# Designing a minibinder against a Dabb family protein from Nocardia transvalensis

This site asks a binder to satisfy different kinds of chemistry at once. A β-strand presents polar backbone groups, while leucine and proline offer a nonpolar patch beside a charged lysine. The site belongs to a Dabb family protein from Nocardia transvalensis, and the binder has 64 residues.

Target sequence: MSTLRQVMLCTWKPGTTQEQIQLVGERLTPDAPVHPGDQKHRIRSRCPVSTPNRSGPRRHAPPPNYDFAIVQDFANQQSYLAYRDHPAHQAIAEECFLPILAQAATIQFQLE

Starting binder: SKKEKLRKILDELVEEIKSFGFNVKEAEVEIKLFGKFAFLSAIARNEDGKVAEVLVDITDILED

A model of the two together, with the target as the first chain:
Amino acid sequence: MSTLRQVMLCTWKPGTTQEQIQLVGERLTPDAPVHPGDQKHRIRSRCPVSTPNRSGPRRHAPPPNYDFAIVQDFANQQSYLAYRDHPAHQAIAEECFLPILAQAATIQFQLE
Amino acid sequence: SKKEKLRKILDELVEEIKSFGFNVKEAEVEIKLFGKFAFLSAIARNEDGKVAEVLVDITDILED
Repeated sequence: MSTLRQVMLCTWKPGTTQEQIQLVGERLTPDAPVHPGDQKHRIRSRCPVSTPNRSGPRRHAPPPNYDFAIVQDFANQQSYLAYRDHPAHQAIAEECFLPILAQAATIQFQLE
Repeated sequence: SKKEKLRKILDELVEEIKSFGFNVKEAEVEIKLFGKFAFLSAIARNEDGKVAEVLVDITDILED
């Protein structure tokens, strides 16, 4: 029994607002969190700078400190592709996610 | 040139994938277009069946 997990870590463009970030979280999360037999989308925001930084919002190494994390579990790769290629998902990405996205890092792996 | 800029960005994406401790066996490049936005994607796979992808906005490089 394998679950396919995708973890996406995001860096936002300079000037991105908390309202824009919150909208991404709201739009990527289903309106009705009903998941009979479906894998629930888990969107977790770990913004280490939840308050304005006095010297700026930038972060420096040593760890890359991403601004946002999206964790999603799918029953299999086919379910992931159906979600990824669904026009409703693509529309949400174009409207609110991609305009503020500078860079993303994604890894997929099987849970066992 | 645009090719040189894209090559440099691709190399940086591959290095970022490696920084996850990901043992890259093969990688491929894809330009993803979403409306007015363009992203350069490096997609890597390893022997364990794990997949990693790193995307960066390259819209400004592709515009006139």

All structures and binding outcomes here are in silico predictions, and none has been measured.

At the start, binder strand 3 pairs with the target strand at A102, A104 and T106. Binder F34, F37 and F39 gather around target L98, while binder F20 and F22 meet target A105 and I107. Substitutions are always in the binder. Each mutant is made from and compared with the reference, the best design so far.

## 1. F37D and E53Q

This mutant underperforms the starting design by a wide margin in silico, with no reliable binding mode. On binder strand 2, F37 covers target L98 and P99, and aspartate plausibly suits that nonpolar surface poorly. E53, on strand 3, bonds to target T106 through its backbone, which glutamine could also do. The two effects are not separated.

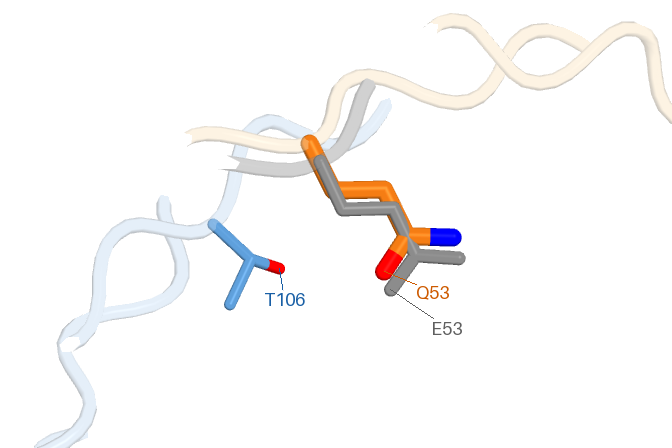
E53Q beside target T106, with the old side chain gray, the new one orange and target residues blue. Only one of the repeated predictions is pictured each time, with dashes for its possible hydrogen bonds; the description keeps to bonds found in a majority of the models.

## 2. E16N and E53W

The pair badly underperforms in silico, and its placement is uncertain. Binder E16, on helix 1, hydrogen-bonds to target Y66 and Q103 in the reference. Asparagine is shorter and may not reach them, while tryptophan may crowd the strand pairing at target T106.

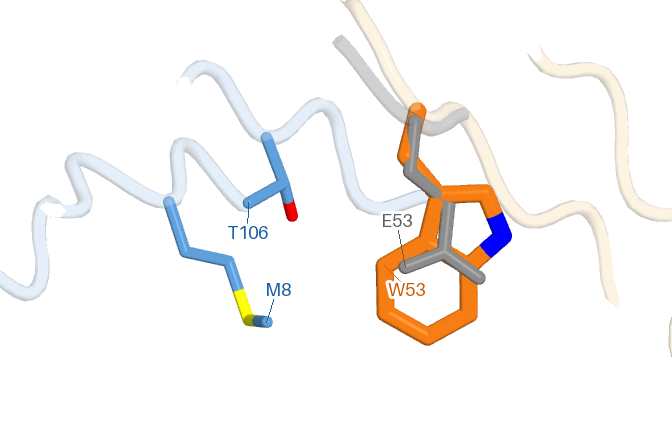
E53W with target M8 and T106.

## 3. L13E and A42L

In silico, this mutant falls far below the reference and finds no dependable pose. Binder L13, on helix 1, only grazes target Q103, and A42, on strand 2, has no lasting target contact. The contacts do not explain the result, though disturbed packing within the binder is possible.

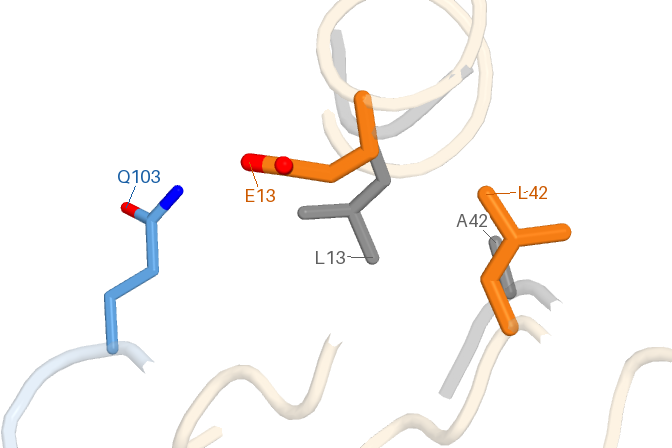
L13E and A42L near target Q103, with the mutant laid onto the earlier pose.

## 4. N23S and L55K

This combination outperforms the reference in silico. On binder strand 3, K55 keeps the backbone hydrogen bond to target A104 and also rests against that residue. Lysine's methylene chain can supply nonpolar contact while its charge stays solvated, which may explain the gain. Binder loop position 23 makes no steady contact either way, but could act indirectly. Both substitutions carry forward.

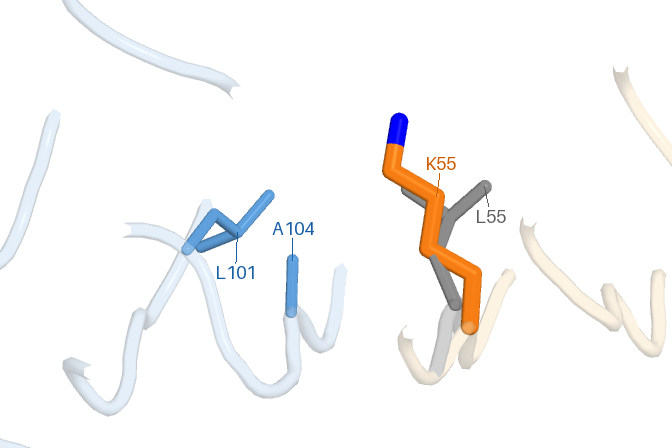
L55K with target L101 and A104.

## 5. A52S, E53Y and K55Q

These three strand 3 substitutions underperform heavily in silico, leaving the complex poorly defined. In the reference, binder A52 brushes target T106 and I107, while E53 and K55 pair with target T106 and A104. Altering so much of the strand may upset that pairing, but no single cause stands out.

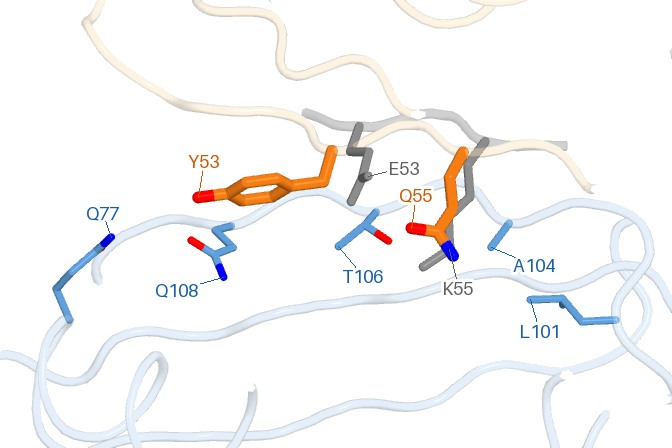
K55Q and E53Y with target Q77, L101, A104, T106 and Q108, the mutant laid onto the earlier pose.

## 6. F37Y and K50S

The mutant outperforms the reference by a wide margin in silico. Binder Y37 covers target L98 and P99 as phenylalanine did, and S50, on strand 3, still meets target F109. Binder V54 loses contact with target Q103. These contacts do not account for so large a gain. Tyrosine's hydroxyl may suit the edge of the patch, or serine may fit more easily than lysine. Both join the reference.

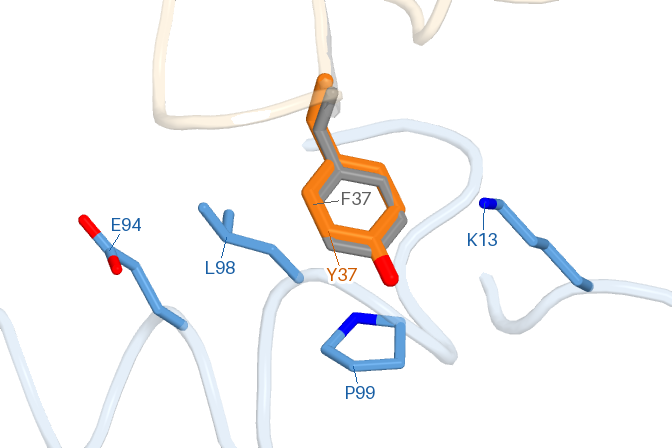
F37Y with target K13, E94, L98 and P99.

## 7. D57L and I61V

Together these underperform sharply in silico. Leucine at binder position 57, on strand 3, keeps the backbone bond to target A102 and still touches target K13, but cannot form aspartate's salt bridge to that lysine. Losing the charge pair is the likeliest cause, since position 61, on helix 2, has no steady target contact. Binder S50 also leaves target F109, while F34 gains contact with target E94.

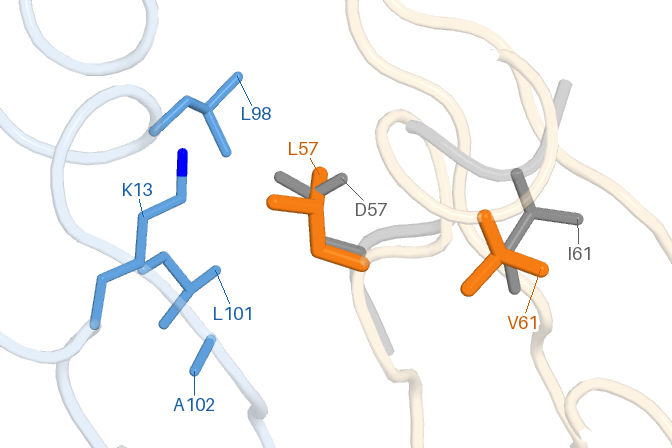
D57L and I61V, shown with target K13, L98, L101 and A102.

## 8. E16D, F39L and K55L

In silico, the triple mutant greatly underperforms. The shorter binder D16 loses the hydrogen bonds to target Y66 and Q103. On strand 2, L39 holds target L98 but no longer reaches L101. Binder L55 retains both kinds of contact with target A104, so lysine is not unique in that respect.

Binder F20, V54 and D57 also lose packing against target I107, A105 and K13, respectively, although Y37 picks up target E94. The shortened side chains at 16 and 39 are the likelier causes.

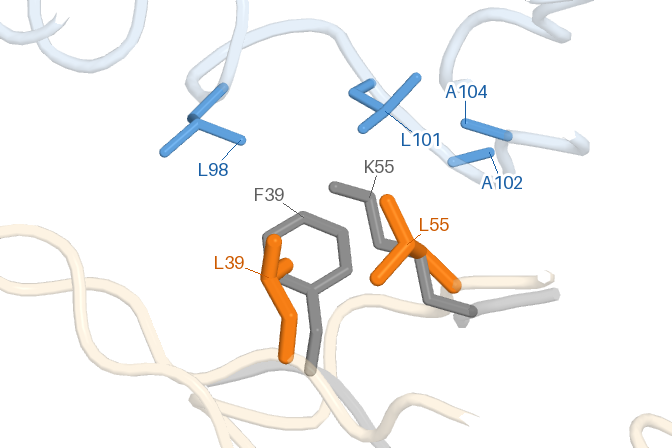
K55L and F39L with target L98, L101, A102 and A104.

## 9. Y37E, E53Y and D57P

This mutant trails the reference by a long way in silico, with no trustworthy pose. Glutamate replaces the ring over target L98 and P99, and tyrosine adds bulk beside target T106. Proline removes the charge that pairs with target K13 and lacks the amide hydrogen used in strand pairing. Any of these could contribute.

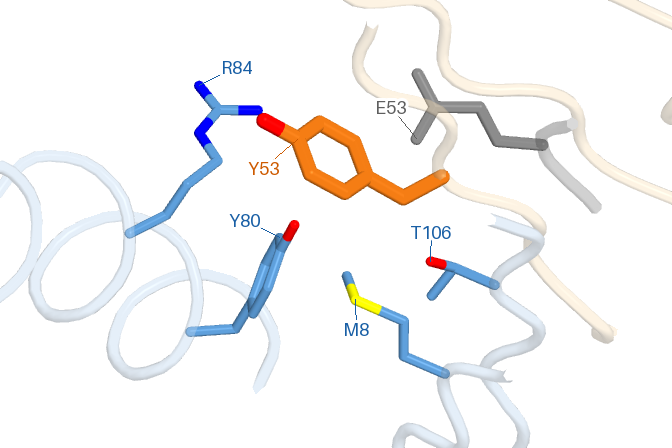
E53Y with target M8, Y80, R84 and T106.

## 10. D11N, L13E and V56T

The set outperforms the reference in silico. On binder strand 3, threonine keeps valine's branched shape but turns a packing contact with target Q103 into a hydrogen bond, a plausible source of the gain. Binder E16 gains packing against target Y66, and V54 regains target Q103.

Binder positions 11 and 13, on helix 1, have no steady target contact before or after. That L13E is tolerated here points toward A42L as the problem in mutant 3, though the backgrounds differ. All three substitutions carry forward.

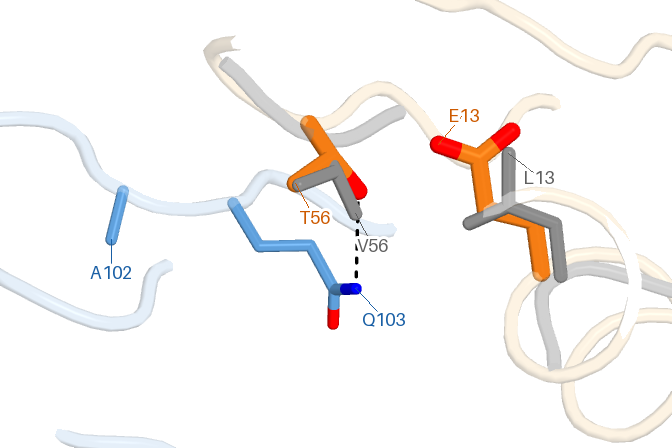
V56T and L13E, shown with target A102 and Q103.

## 11. E16D and F34D

The two aspartates underperform severely in silico, and the binder shifts on the target. Binder D16 still hydrogen-bonds to target Y66 but no longer lies against it. On strand 1, D34 keeps only a glancing contact with target L98, where phenylalanine sat firmly. Binder S50 also loses target F109. Both substitutions remove nonpolar surface, which probably loosens the fit.

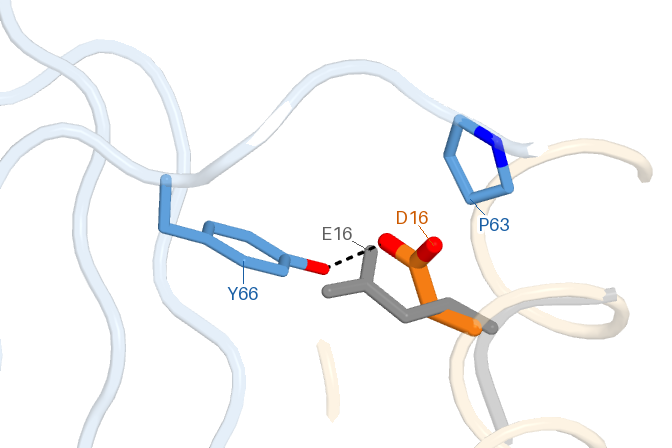
E16D with target P63 and Y66, the old binder laid onto the new pose.

## 12. Y37N, V51Y and K55R

This mutant underperforms in silico. Binder N37 only skims target K13, L98 and P99, and R55 keeps its backbone bond to target A104 but loses the packing. On strand 3, Y51 retains the backbone bond to target Q108, leans against that residue and adds hydrogen bonds to target Q6 and Y80. Those additions apparently do not offset the losses.

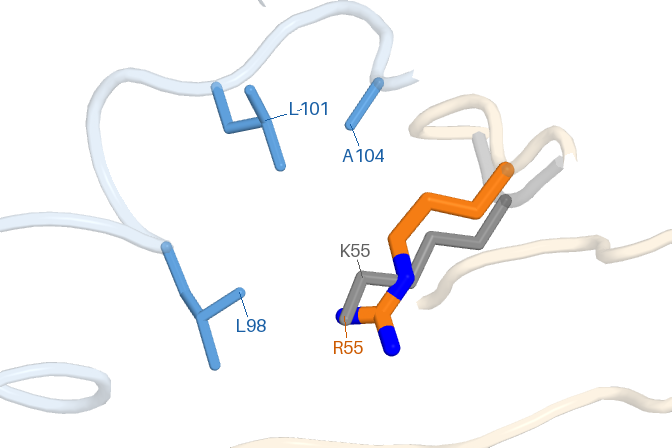
K55R with target L98, L101 and A104.

## 13. V51I and T56R

The pair roughly matches the reference in silico and is not carried forward. Binder I51 preserves the backbone bond to target Q108, and R56 hydrogen-bonds to target Q103 as threonine does. This suggests that position 56 accepts polar side chains of quite different sizes.

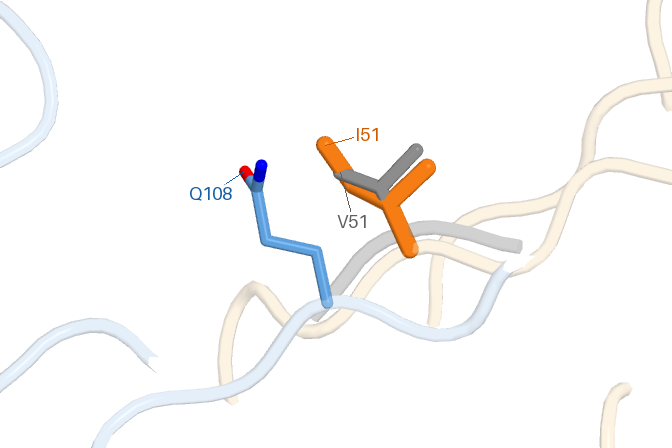
V51I beside target Q108.

## 14. F34N and V51Y

In silico, the reference outperforms this mutant. Binder N34 loses target L98, and E16 loses packing against target Y66, while L33 gains contact with target E94. Binder Y51 again bonds to and lies against target Q108. Losing the ring at 34 is a plausible cause, but V51Y appears only in underperforming mutants and may carry its own cost.

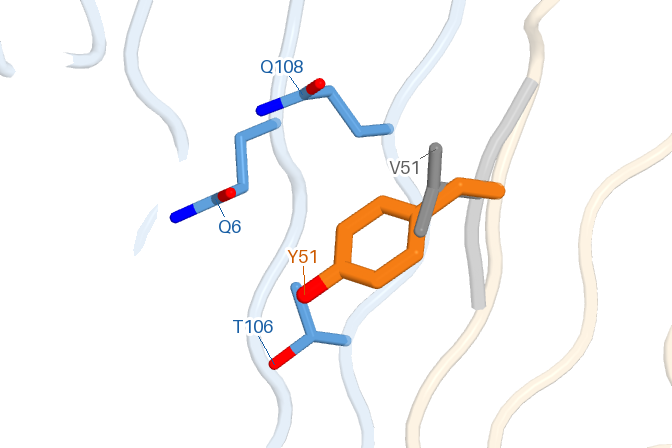
V51Y with target Q6, T106 and Q108.

## 15. F39Y and A52S

These added hydroxyls underperform in silico. Binder Y39 keeps target L98 but loses L101, as leucine did, suggesting that phenylalanine's size and nonpolar tip both matter. Binder S52 brushes target T106 and I107 much as alanine does. Binder E16 and F20 also lose packing against target Y66 and I107, respectively.

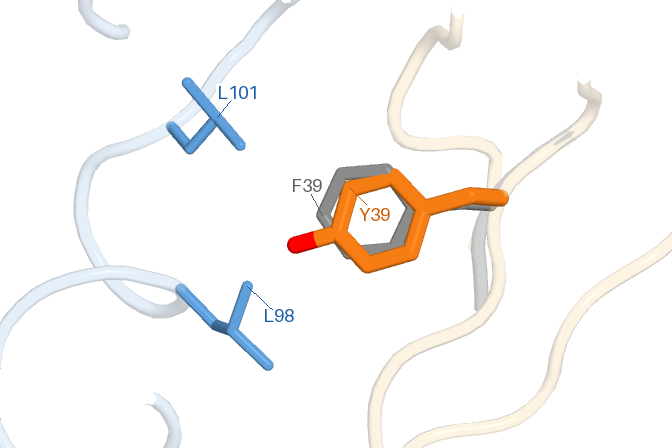
F39Y with target L98 and L101.

## 16. Y37V and V54E

The mutant underperforms drastically in silico and has no well-defined binding mode. Valine offers target L98 and P99 less surface than the ring it replaces. Binder V54, on strand 3, sits against target Q103 and A105, where a glutamate might have to bury its charge. Either could explain the result.

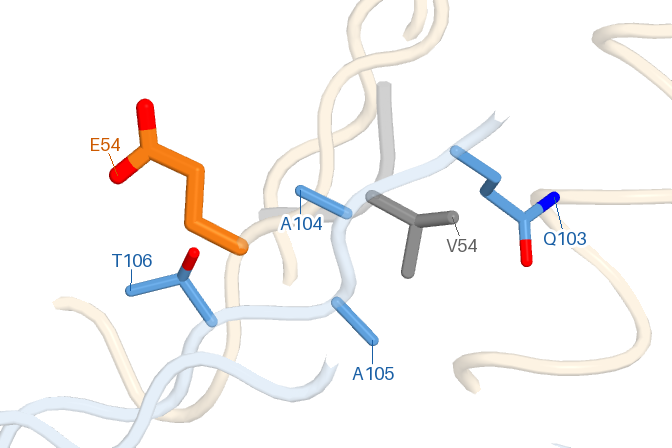
V54E with target Q103, A104, A105 and T106, the mutant laid onto the earlier pose.

## The resulting design

Mutant 10 is the best overall. It far outperforms the start in silico, and its interface is predicted with confidence. It carries D11N, L13E, N23S, F37Y, K50S, L55K and V56T.

Final binder: SKKEKLRKILNEEVEEIKSFGFSVKEAEVEIKLFGKYAFLSAIARNEDGSVAEVKTDITDILED

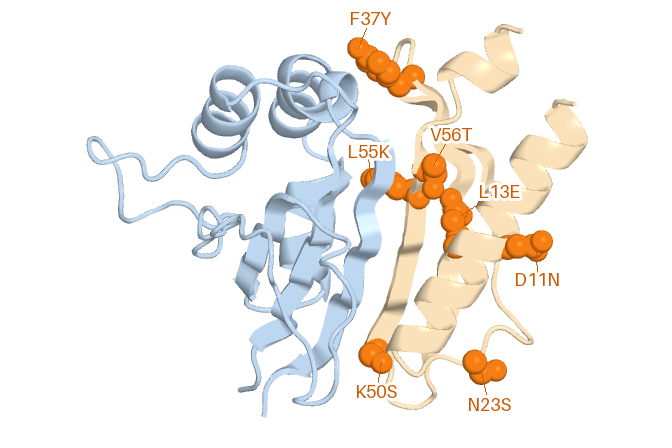
The final complex, with the target pale blue, the binder pale orange and side chains that differ from the start as orange spheres.

## What this target wants

Because substitutions came in groups, preferences at single positions are inferences. The predictions favor an intact binder strand whose positions 51, 53, 55 and 57 pair with the backbone of target Q108, T106, A104 and A102. Along it, they favor serine at 50 beside target F109, valine at 54 over target A105, lysine at 55 against target A104, a hydrogen-bonding side chain at 56 for target Q103, and aspartate at 57 for target K13.

The target patch of L98, P99 and L101 is best served in the models by binder F34, Y37 and F39. Binder F20 and F22, never varied, cover target A105 and I107, and glutamate at 16 has the length to both bond to and lie against target Y66.

The predictions argue against small or charged replacements for the rings at 34 and 37, leucine or tyrosine at 39, shortening E16 and removing the charge of D57. Binder E53 is safest left alone, since every mutant that changed it lost a reliable pose, although always alongside other substitutions.